The target was a bacterial immunity protein containing an Imm33 domain.

Target sequence: MNNFGFVFATKMLVEGRRKVRFMYREQPDDHNDSGWRFFCGDEDQEYADNPDNIAIFDINTILEIDDSILPLLNSPFGTAFEREDENAPFEVSKDFAFDEEDD

Starting nanobody, numbered sequentially along the chain: QVQLVESGGGLVQAGGSLRLSCAASGRTSGIDIMGWYRQAPGKQRELVAAIMKGDSTEYGDFVKGRFTISRGNAKNTVYLQMNSLSVEDTAVYYCAAFALKIRPGRISFDSDQDYWGQGTQVTVSS

Here is the predicted structure of the unmutated complex.
Amino acid sequence: MNNFGFVFATKMLVEGRRKVRFMYREQPDDHNDSGWRFFCGDEDQEYADNPDNIAIFDINTILEIDDSILPLLNSPFGTAFEREDENAPFEVSKDFAFDEEDD
Amino acid sequence: QVQLVESGGGLVQAGGSLRLSCAASGRTSGIDIMGWYRQAPGKQRELVAAIMKGDSTEYGDFVKGRFTISRGNAKNTVYLQMNSLSVEDTAVYYCAAFALKIRPGRISFDSDQDYWGQGTQVTVSS
């Protein structure tokens, strides 16, 4: 897929080849950024807040690990999905709030 | 603060190669990503290649295996080896360094801690 833009994901997800259990699409500041962020669900907040545990990836890297996300990738900015386990269907996350950008 | 000094640009024939270098100095410990962007006249600045802490790399779609980003032995220098160059690669190439800003529902490059070189012209003649 040309010009999809890069995604952020945790190294736990990608290096551990873990299925996605939480994903959201924020409005990016960089047009090379798709806005998508992916998590396997076992990241605690301290892990997910550490920049050393987050990296940019090609969307195809994520799709090779978990192709169940493909139908969701066209979702608008401000959308979040979650599931209780990797075998469950995704549901819209009702509790997720997008933080305001600060400088 | 971080300073980035680029070198290696110039004129090259189509099919040829160039190697760009970027040396970072100053307070580099907070930098999470270094990389290269390019901008041709009338186009938006686009990601060419990025290298993260831990040395994983990502490339823009147009690179198609022709370019390789790497980090020097001193870790404060990144290189862009560009092979099989074509006229479409003509652009100003910028070295960049970024810190990540991470908050709930927000992962971005920190606009207060982004650093850019002056740019180096790469011109590919047919």
């Amino acid at each position: 897929m040309n010009n999809f833009g890069f995604v952020f994901a945790t190294k736990m997800l990608v290096e551990g080849r873990r299925k996605v259990r939480f994903m959201y699409r924020e409005q990016p500041d960089d047009h090379n950024d798709s806005g998508w962020r992916f998590f396997c669900g076992d990241e605690d907040q301290e892990y997910a807040d550490n920049p050393d545990n987050i990296a940019i990836f090609d969307i195809n890297t994520i799709l090779e690990i978990d192709d169940s996300i493909l139908p969701l990738l066209n979702s608008p900015f401000g959308t979040a999905f979650e599931r209780e386990d990797e075998n469950a269907p995704f549901e819209v996350s009702k509790d997720f709030a997008f933080d305001e950008e600060d400088d | 603060q971080v300073q980035l000094v680029e070198s290696g640009g110039g004129l090259v024939q189509a099919g040829g190669s160039l190697r760009l270098s970027c040396a970072a100095s100053g307070r580099t410990s907070g930098i999470d990503i270094m990389g290269w962007y390019r901008q041709a006249p009338g186009k938006q600045r686009e990601l060419v290649a990025a290298i993260m802490k831990g040395d994983s790399t990502e490339y823009g779609d147009f690179v198609k295996g022709r370019f390789t980003i790497s980090r020097g032995n001193a870790k404060n220098t990144v290189y862009l080896q560009m092979n099989s160059l074509s006229v479409e690669d003509t652009a100003v190439y910028y070295c960049a360094a970024f810190a990540l800003k991470i908050r709930p529902g927000r992962i971005s490059f920190d606009s207060d801690q982004d650093y850019w070189g002056q740019g180096t012209q790469v011109t590919v003649s047919s």

All structures and effects on binding described here were computed, not measured.

The first candidate carried I107N, in the nanobody's CDR3 loop. Ile107 had rested against the target's Phe8, Arg37 and Ile54, with backbone hydrogen bonds to Glu26 and Arg37. Predicted affinity was far lower, so the starting design remained the parent. No reliable pose emerged, but a small polar amide probably suited this largely hydrophobic patch poorly.

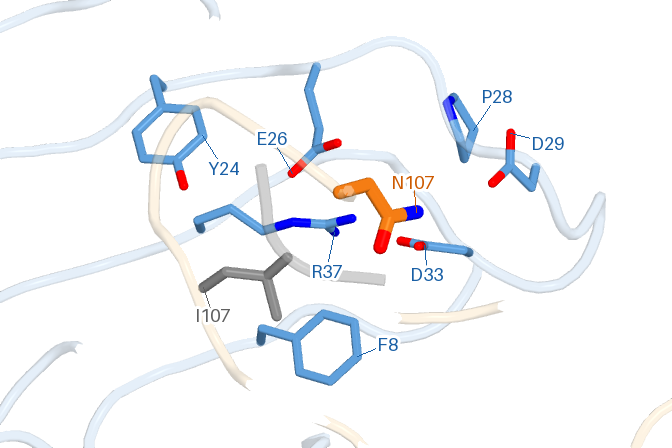
I107N laid onto the parent's pose, with the old side chain gray, the new one orange, and target residues including Phe8, Glu26 and Arg37 blue. These views use one predicted model apiece and draw its polar contacts as dashes; the description keeps to bonds found in a majority of the models.

A50R+I102Y changed Ala50 in CDR2, which had grazed the target's Ile56, and Ile102 in CDR3, which had lain against the target's Asp49, Pro51 and Ile54. Computed binding went down sharply. The complex could not be placed with confidence; either larger side chain might have crowded the interface, and their effects could not be separated.

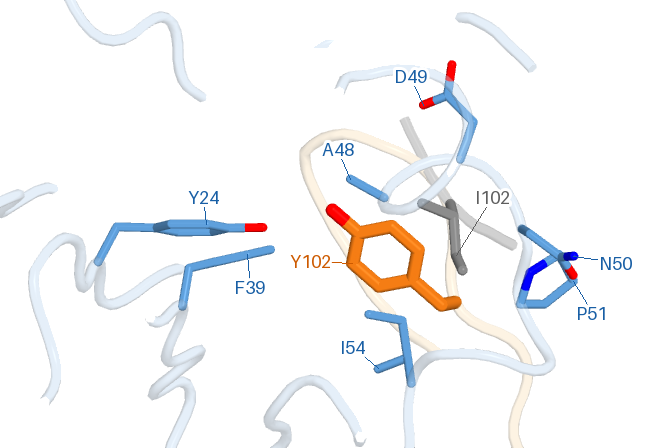
I102Y near target residues Asp49, Pro51 and Ile54.

R103H replaced a CDR3 arginine that had formed a salt bridge with the target's Asp99. The result was much lower predicted affinity than the parent's. New contacts were uncertain, but histidine, being shorter and mostly neutral, was probably a poor partner for the target's acidic tail.

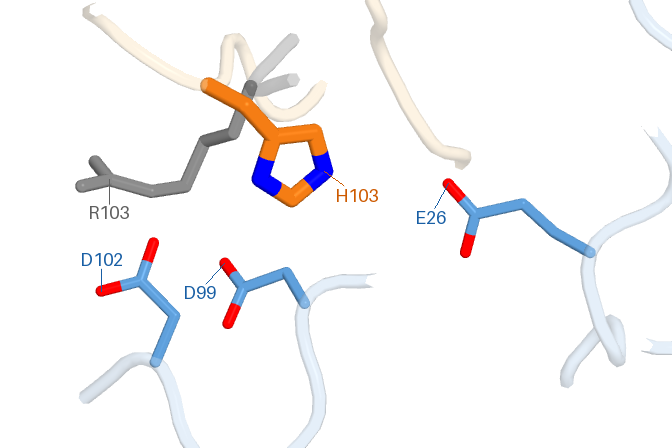
R103H with the target's Glu26, Asp99 and Asp102.

P104K+I107Y altered CDR3 at Pro104, which had shared a backbone hydrogen bond with the target's Asp99, and at Ile107, beside the target's Phe8, Arg37 and Ile54. Computed binding was essentially unchanged, and the parent was kept. Tyr107 retained those neighbors, reached the target's Phe39 and Ala48, and hydrogen-bonded to the Ala48 backbone, while Lys104 only skimmed the surface. The binder gained contacts through Arg103 and Gly105 but lost others through framework Tyr37 and Gln44. Position 107 apparently had room for an aromatic ring, although opposing effects of the two mutations could have canceled.

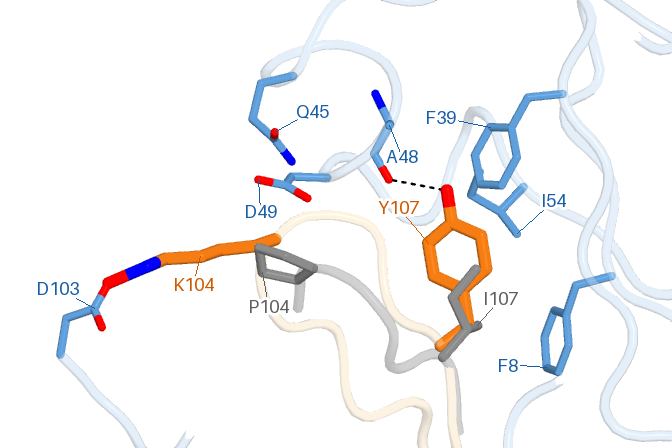
P104K+I107Y among target residues including Phe8, Phe39, Ala48, Asp49 and Ile54.

With R103Y, tyrosine took the place of the arginine paired with the target's Asp99. Predicted affinity was lower than the parent's, though the drop was smaller than with histidine. The pose was again unreliable. Both replacements gave up a full positive charge, suggesting that charge mattered here in this parent.

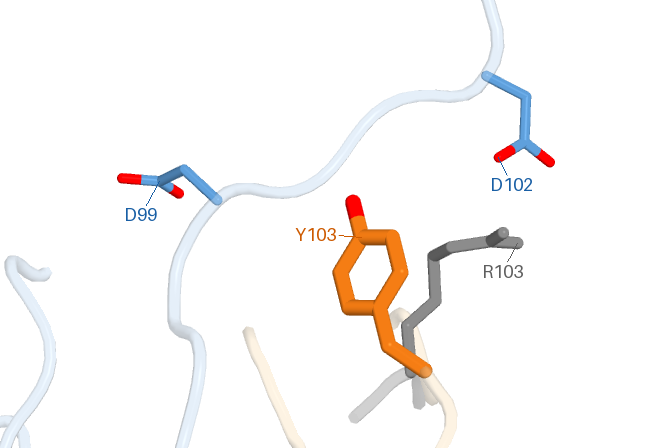
R103Y beside the target's Asp99 and Asp102.

I102F put an aromatic ring where isoleucine had met the target's Asp49, Pro51 and Ile54. Computed binding went far down, and no dependable arrangement was found. Since phenylalanine is also hydrophobic, size or shape was the likelier problem, consistent with the earlier candidate containing Tyr102.

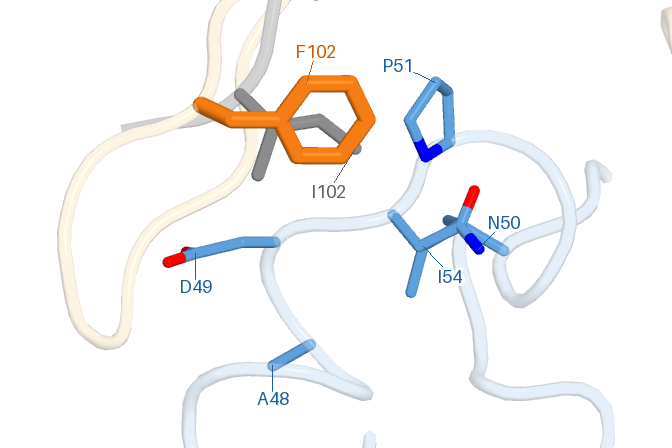
I102F and the target's Asp49, Pro51 and Ile54.

R106N removed a CDR3 arginine that had made salt bridges to the target's Glu26 and Asp29 and, through its backbone, a hydrogen bond to Tyr24. This candidate had much lower predicted affinity. Its contacts could not be assigned, but a short, neutral asparagine presumably lacked the reach and charge to engage those carboxylates.

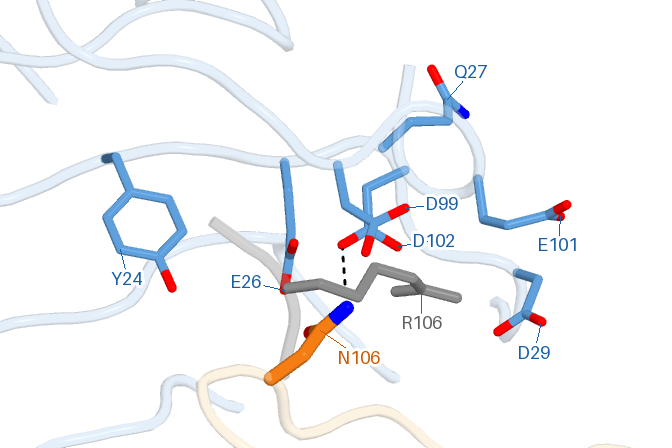
R106N with target residues including Tyr24, Glu26 and Asp29.

Next along the loop, S108N changed a serine that had only brushed the target's Asp29. Computed binding went down steeply, with no trustworthy pose. So faint an original contact did not explain the loss.

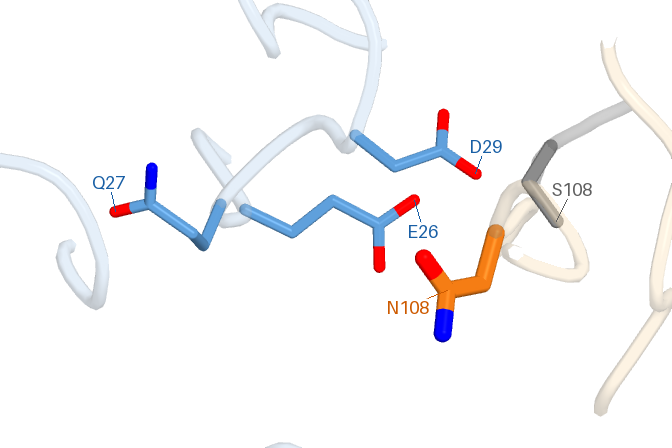
S108N near the target's Glu26, Gln27 and Asp29.

L100I exchanged isomers at a CDR3 position nestled against the target's Phe8, Pro51 and Ile54. Predicted affinity came out far lower, and the binding geometry was unresolved. Isoleucine branches closer to the backbone than leucine, which may have spoiled the fit or the loop's shape. Similar hydrophobicity does not make residues interchangeable.

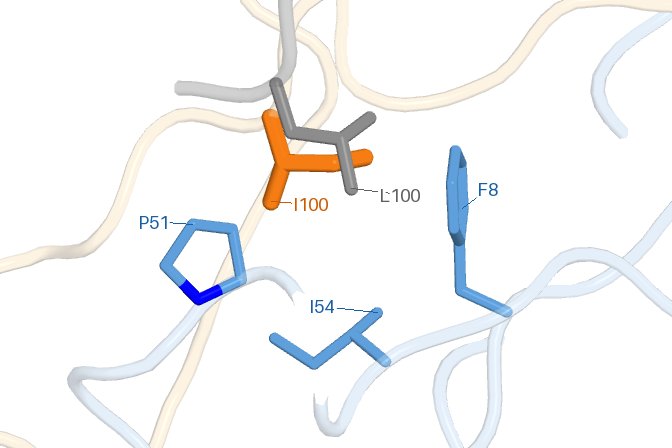
L100I with target residues Phe8, Pro51 and Ile54.

G105L+R106K changed adjacent CDR3 residues. Gly105 had lightly touched the target's Tyr24, Glu26 and the stretch from Phe96 to Asp99, while Arg106 had paired with the target's Glu26 and Asp29. The combination sent computed binding far down and gave no credible pose. Leucine may have been too bulky, or lysine may have kept the charge without arginine's hydrogen-bonding geometry.

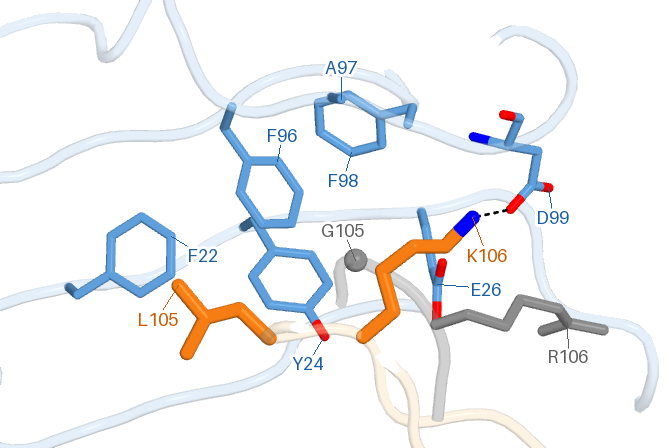
G105L+R106K near the target's Tyr24, Glu26 and Phe96 through Asp99.

In CDR2, M52T shortened a methionine that had lain across Ala55 and Ile56 on a target strand. Much lower predicted affinity followed. The new contacts were unclear, but threonine was probably too short and polar to cover that nonpolar surface.

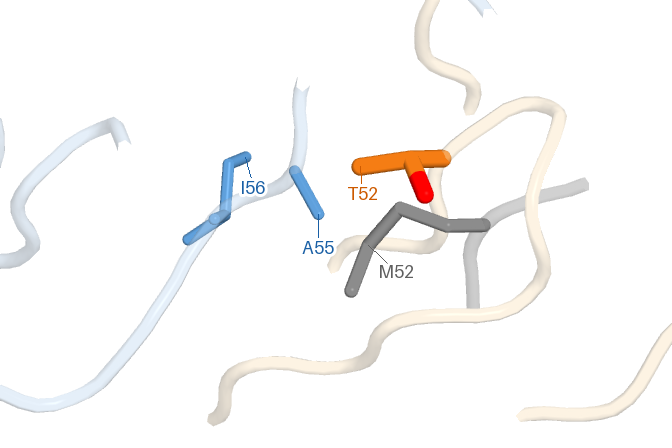
M52T beside the target's Ala55 and Ile56.

K101S replaced a CDR3 lysine in marginal contact with the target's Asp103. Computed binding went down heavily, leaving the pose in doubt. Losing positive charge near an acidic target may have contributed, though the direct contact did not account for so large an effect.

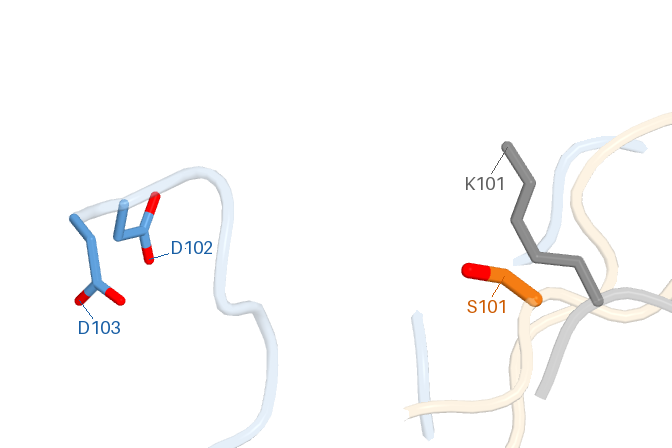
K101S with the target's Asp102 and Asp103.

G105M added a side chain where glycine had sat close to the target's Tyr24, Glu26 and Phe96 through Asp99. Predicted affinity was far lower, and the complex was poorly defined. This time the binder's Arg106 was untouched, which suggested that the loop needed glycine's small size or backbone freedom.

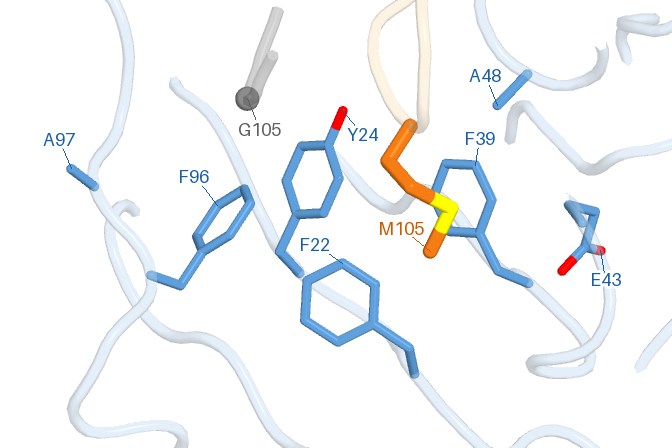
G105M laid onto the parent's pose, near target residues including Phe22, Tyr24, Phe39 and Phe96.

K53Q+G105I changed the same glycine along with CDR2's Lys53, which had a salt bridge to the target's Asp52 and a backbone hydrogen bond to its Lys11. Computed binding went down by a wide margin, without a settled pose. This matched the other replacements of Gly105, although removing the lysine's charge could also have hurt.

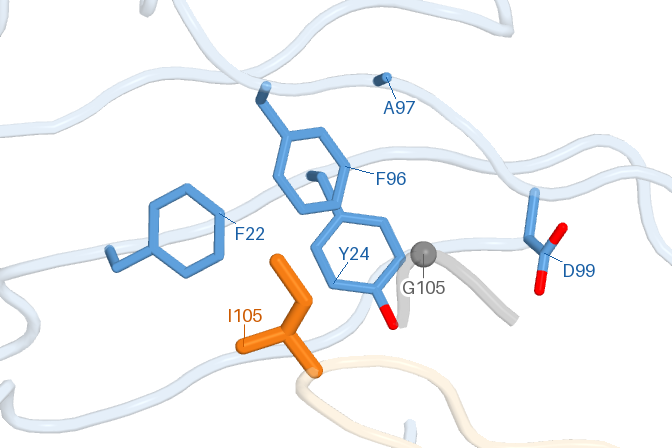
G105I laid onto the parent's pose, with the target's Phe22, Tyr24, Phe96, Ala97 and Asp99.

P104R, still made on the starting design, replaced the proline whose backbone had bonded to that of the target's Asp99. Predicted affinity was higher, and this candidate became the parent. Arg104 formed a salt bridge with the target's Glu100 and a backbone hydrogen bond to its Asp49. The binder's Gly105 gained backbone bonds to the target's Tyr24 and Asp49, while some contacts disappeared, including the bridge from Arg106 to the target's Asp29. Added charge and a resettled loop plausibly both helped, although the same Gly105 bonds had appeared in P104K+I107Y without a net gain.

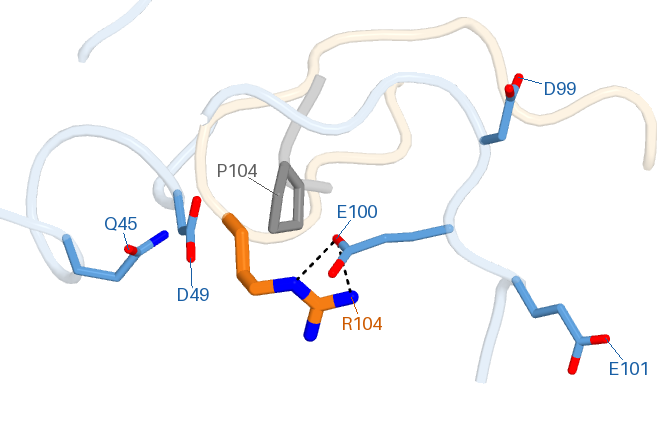
P104R among target residues including Asp49, Asp99 and Glu100.

F109H changed a CDR3 phenylalanine that, in the new parent, had pressed against the target's Phe6, Phe8, His31 and Asp33. Computed binding went down greatly, and the mutation was dropped. His109 still met both target phenylalanines, touched Asp30 and hydrogen-bonded to Asp33, while packing shifted elsewhere, with the binder's Met52 leaving the target's Ile56. The new hydrogen bond apparently could not compensate for a more polar ring on this aromatic patch.

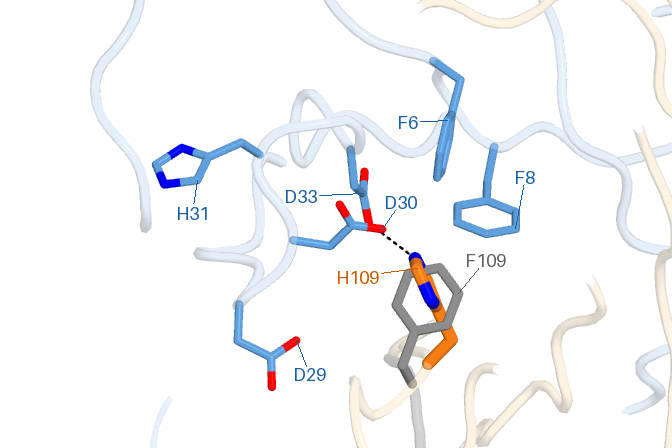
F109H with target residues including Phe6, Phe8, His31 and Asp33.

S56Y enlarged a CDR2 serine that had scarcely reached the target's Ala55 and Ile56. Computed binding went up, and Tyr56 joined Arg104 in the parent. The tyrosine lay against the target's Lys11, Glu15, Ala55 and Phe57 and hydrogen-bonded to Glu15. Its ring and hydroxyl probably suited this mixed nonpolar and charged surface. The gain came even though Arg104 lost its salt bridge to the target's Glu100.

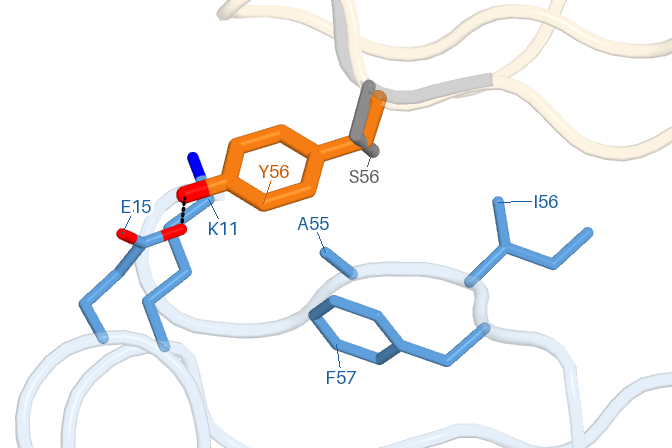
S56Y near the target's Lys11, Glu15, Ala55, Ile56 and Phe57.

S108R revisited the CDR3 serine, which in this parent had only a glancing contact with the target's Arg37. Predicted affinity was higher, so the mutation was carried forward. Arg108 leaned on the target's Glu26 without forming a salt bridge. Its length and positive charge may have suited the acidic surroundings in a way asparagine had not, though the two were tried in different parents.

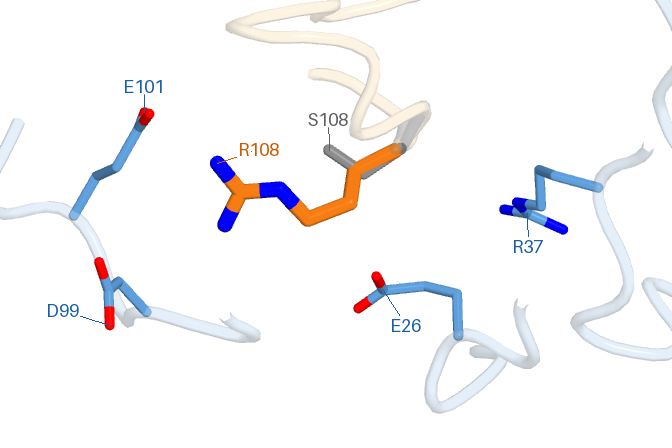
S108R with the target's Glu26, Arg37, Asp99 and Glu101.

E58V+D114T removed acidic side chains from CDR2 and CDR3. The binder's Glu58 had contacted the target's Phe6, Ile56, Phe57 and Asp58, hydrogen-bonding to that aspartate's backbone while sitting near its negative charge. The binder's Asp114 had just grazed the target's His31. Computed binding went up, and both mutations were kept. Val58 preserved the hydrophobic contacts and shed those with the aspartate, Thr114 had no persistent target contact, and the binder's Gln44 and Ile102 regained packing against the target's His31 and Ile54, respectively. Relief of charge repulsion was a likely reason, but neither mutation was tested alone.

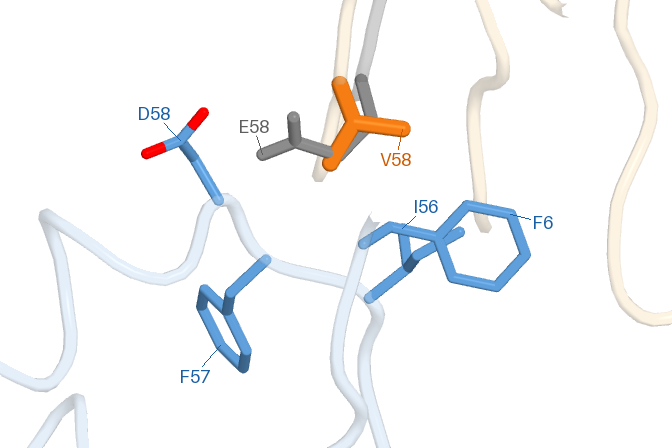
E58V beside the target's Phe6, Ile56, Phe57 and Asp58.

The best design overall carried S56Y+E58V+P104R+S108R+D114T, with a confidently modelled interface and far higher predicted affinity than the start.

Final sequence: QVQLVESGGGLVQAGGSLRLSCAASGRTSGIDIMGWYRQAPGKQRELVAAIMKGDYTVYGDFVKGRFTISRGNAKNTVYLQMNSLSVEDTAVYYCAAFALKIRRGRIRFDSDQTYWGQGTQVTVSS

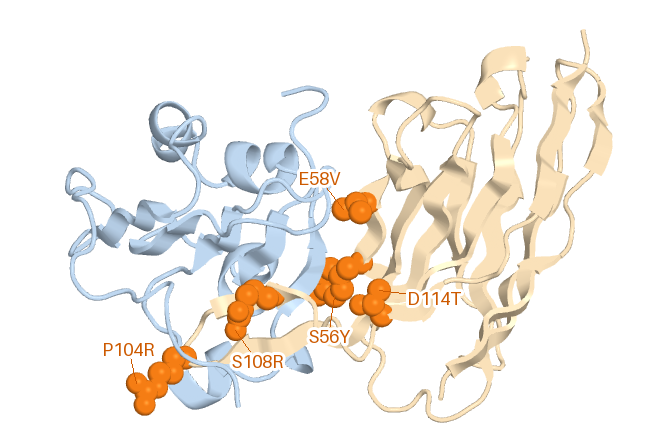
The whole final complex, with the target pale blue, the binder pale orange, and side chains that differ from the start shown as orange spheres.

Taken together, the predictions favored a binder that covered the target's hydrophobic strands with closely fitting side chains. In CDR3, Leu100, Ile107 and Phe109 gathered around the target's Phe8, and Ile102 met its Pro51 and Ile54. In CDR2, Met52, Tyr56 and Val58 covered the target's Ala55 to Phe57, with the tyrosine also bonding to its Glu15. Framework residues Tyr37, Gln44, Arg45, Leu47 and Asp61 contributed contacts but were never varied.

Around that core, the predictions favored positive charge facing the acidic surface: Arg106 paired with the target's Glu26, Lys53 with its Asp52, and arginines were preferred at binder positions 104 and 108. They also favored keeping the binder's Lys101 and Arg103, although neither had a clear contact in the final complex, and Gly105, whose backbone bonded to the target. They weighed against bulk at binder position 105, aromatic rings at 102, isoleucine at 100, asparagine at 108, smaller polar residues at 52, 107 or 109, and removal of CDR3's positive charges.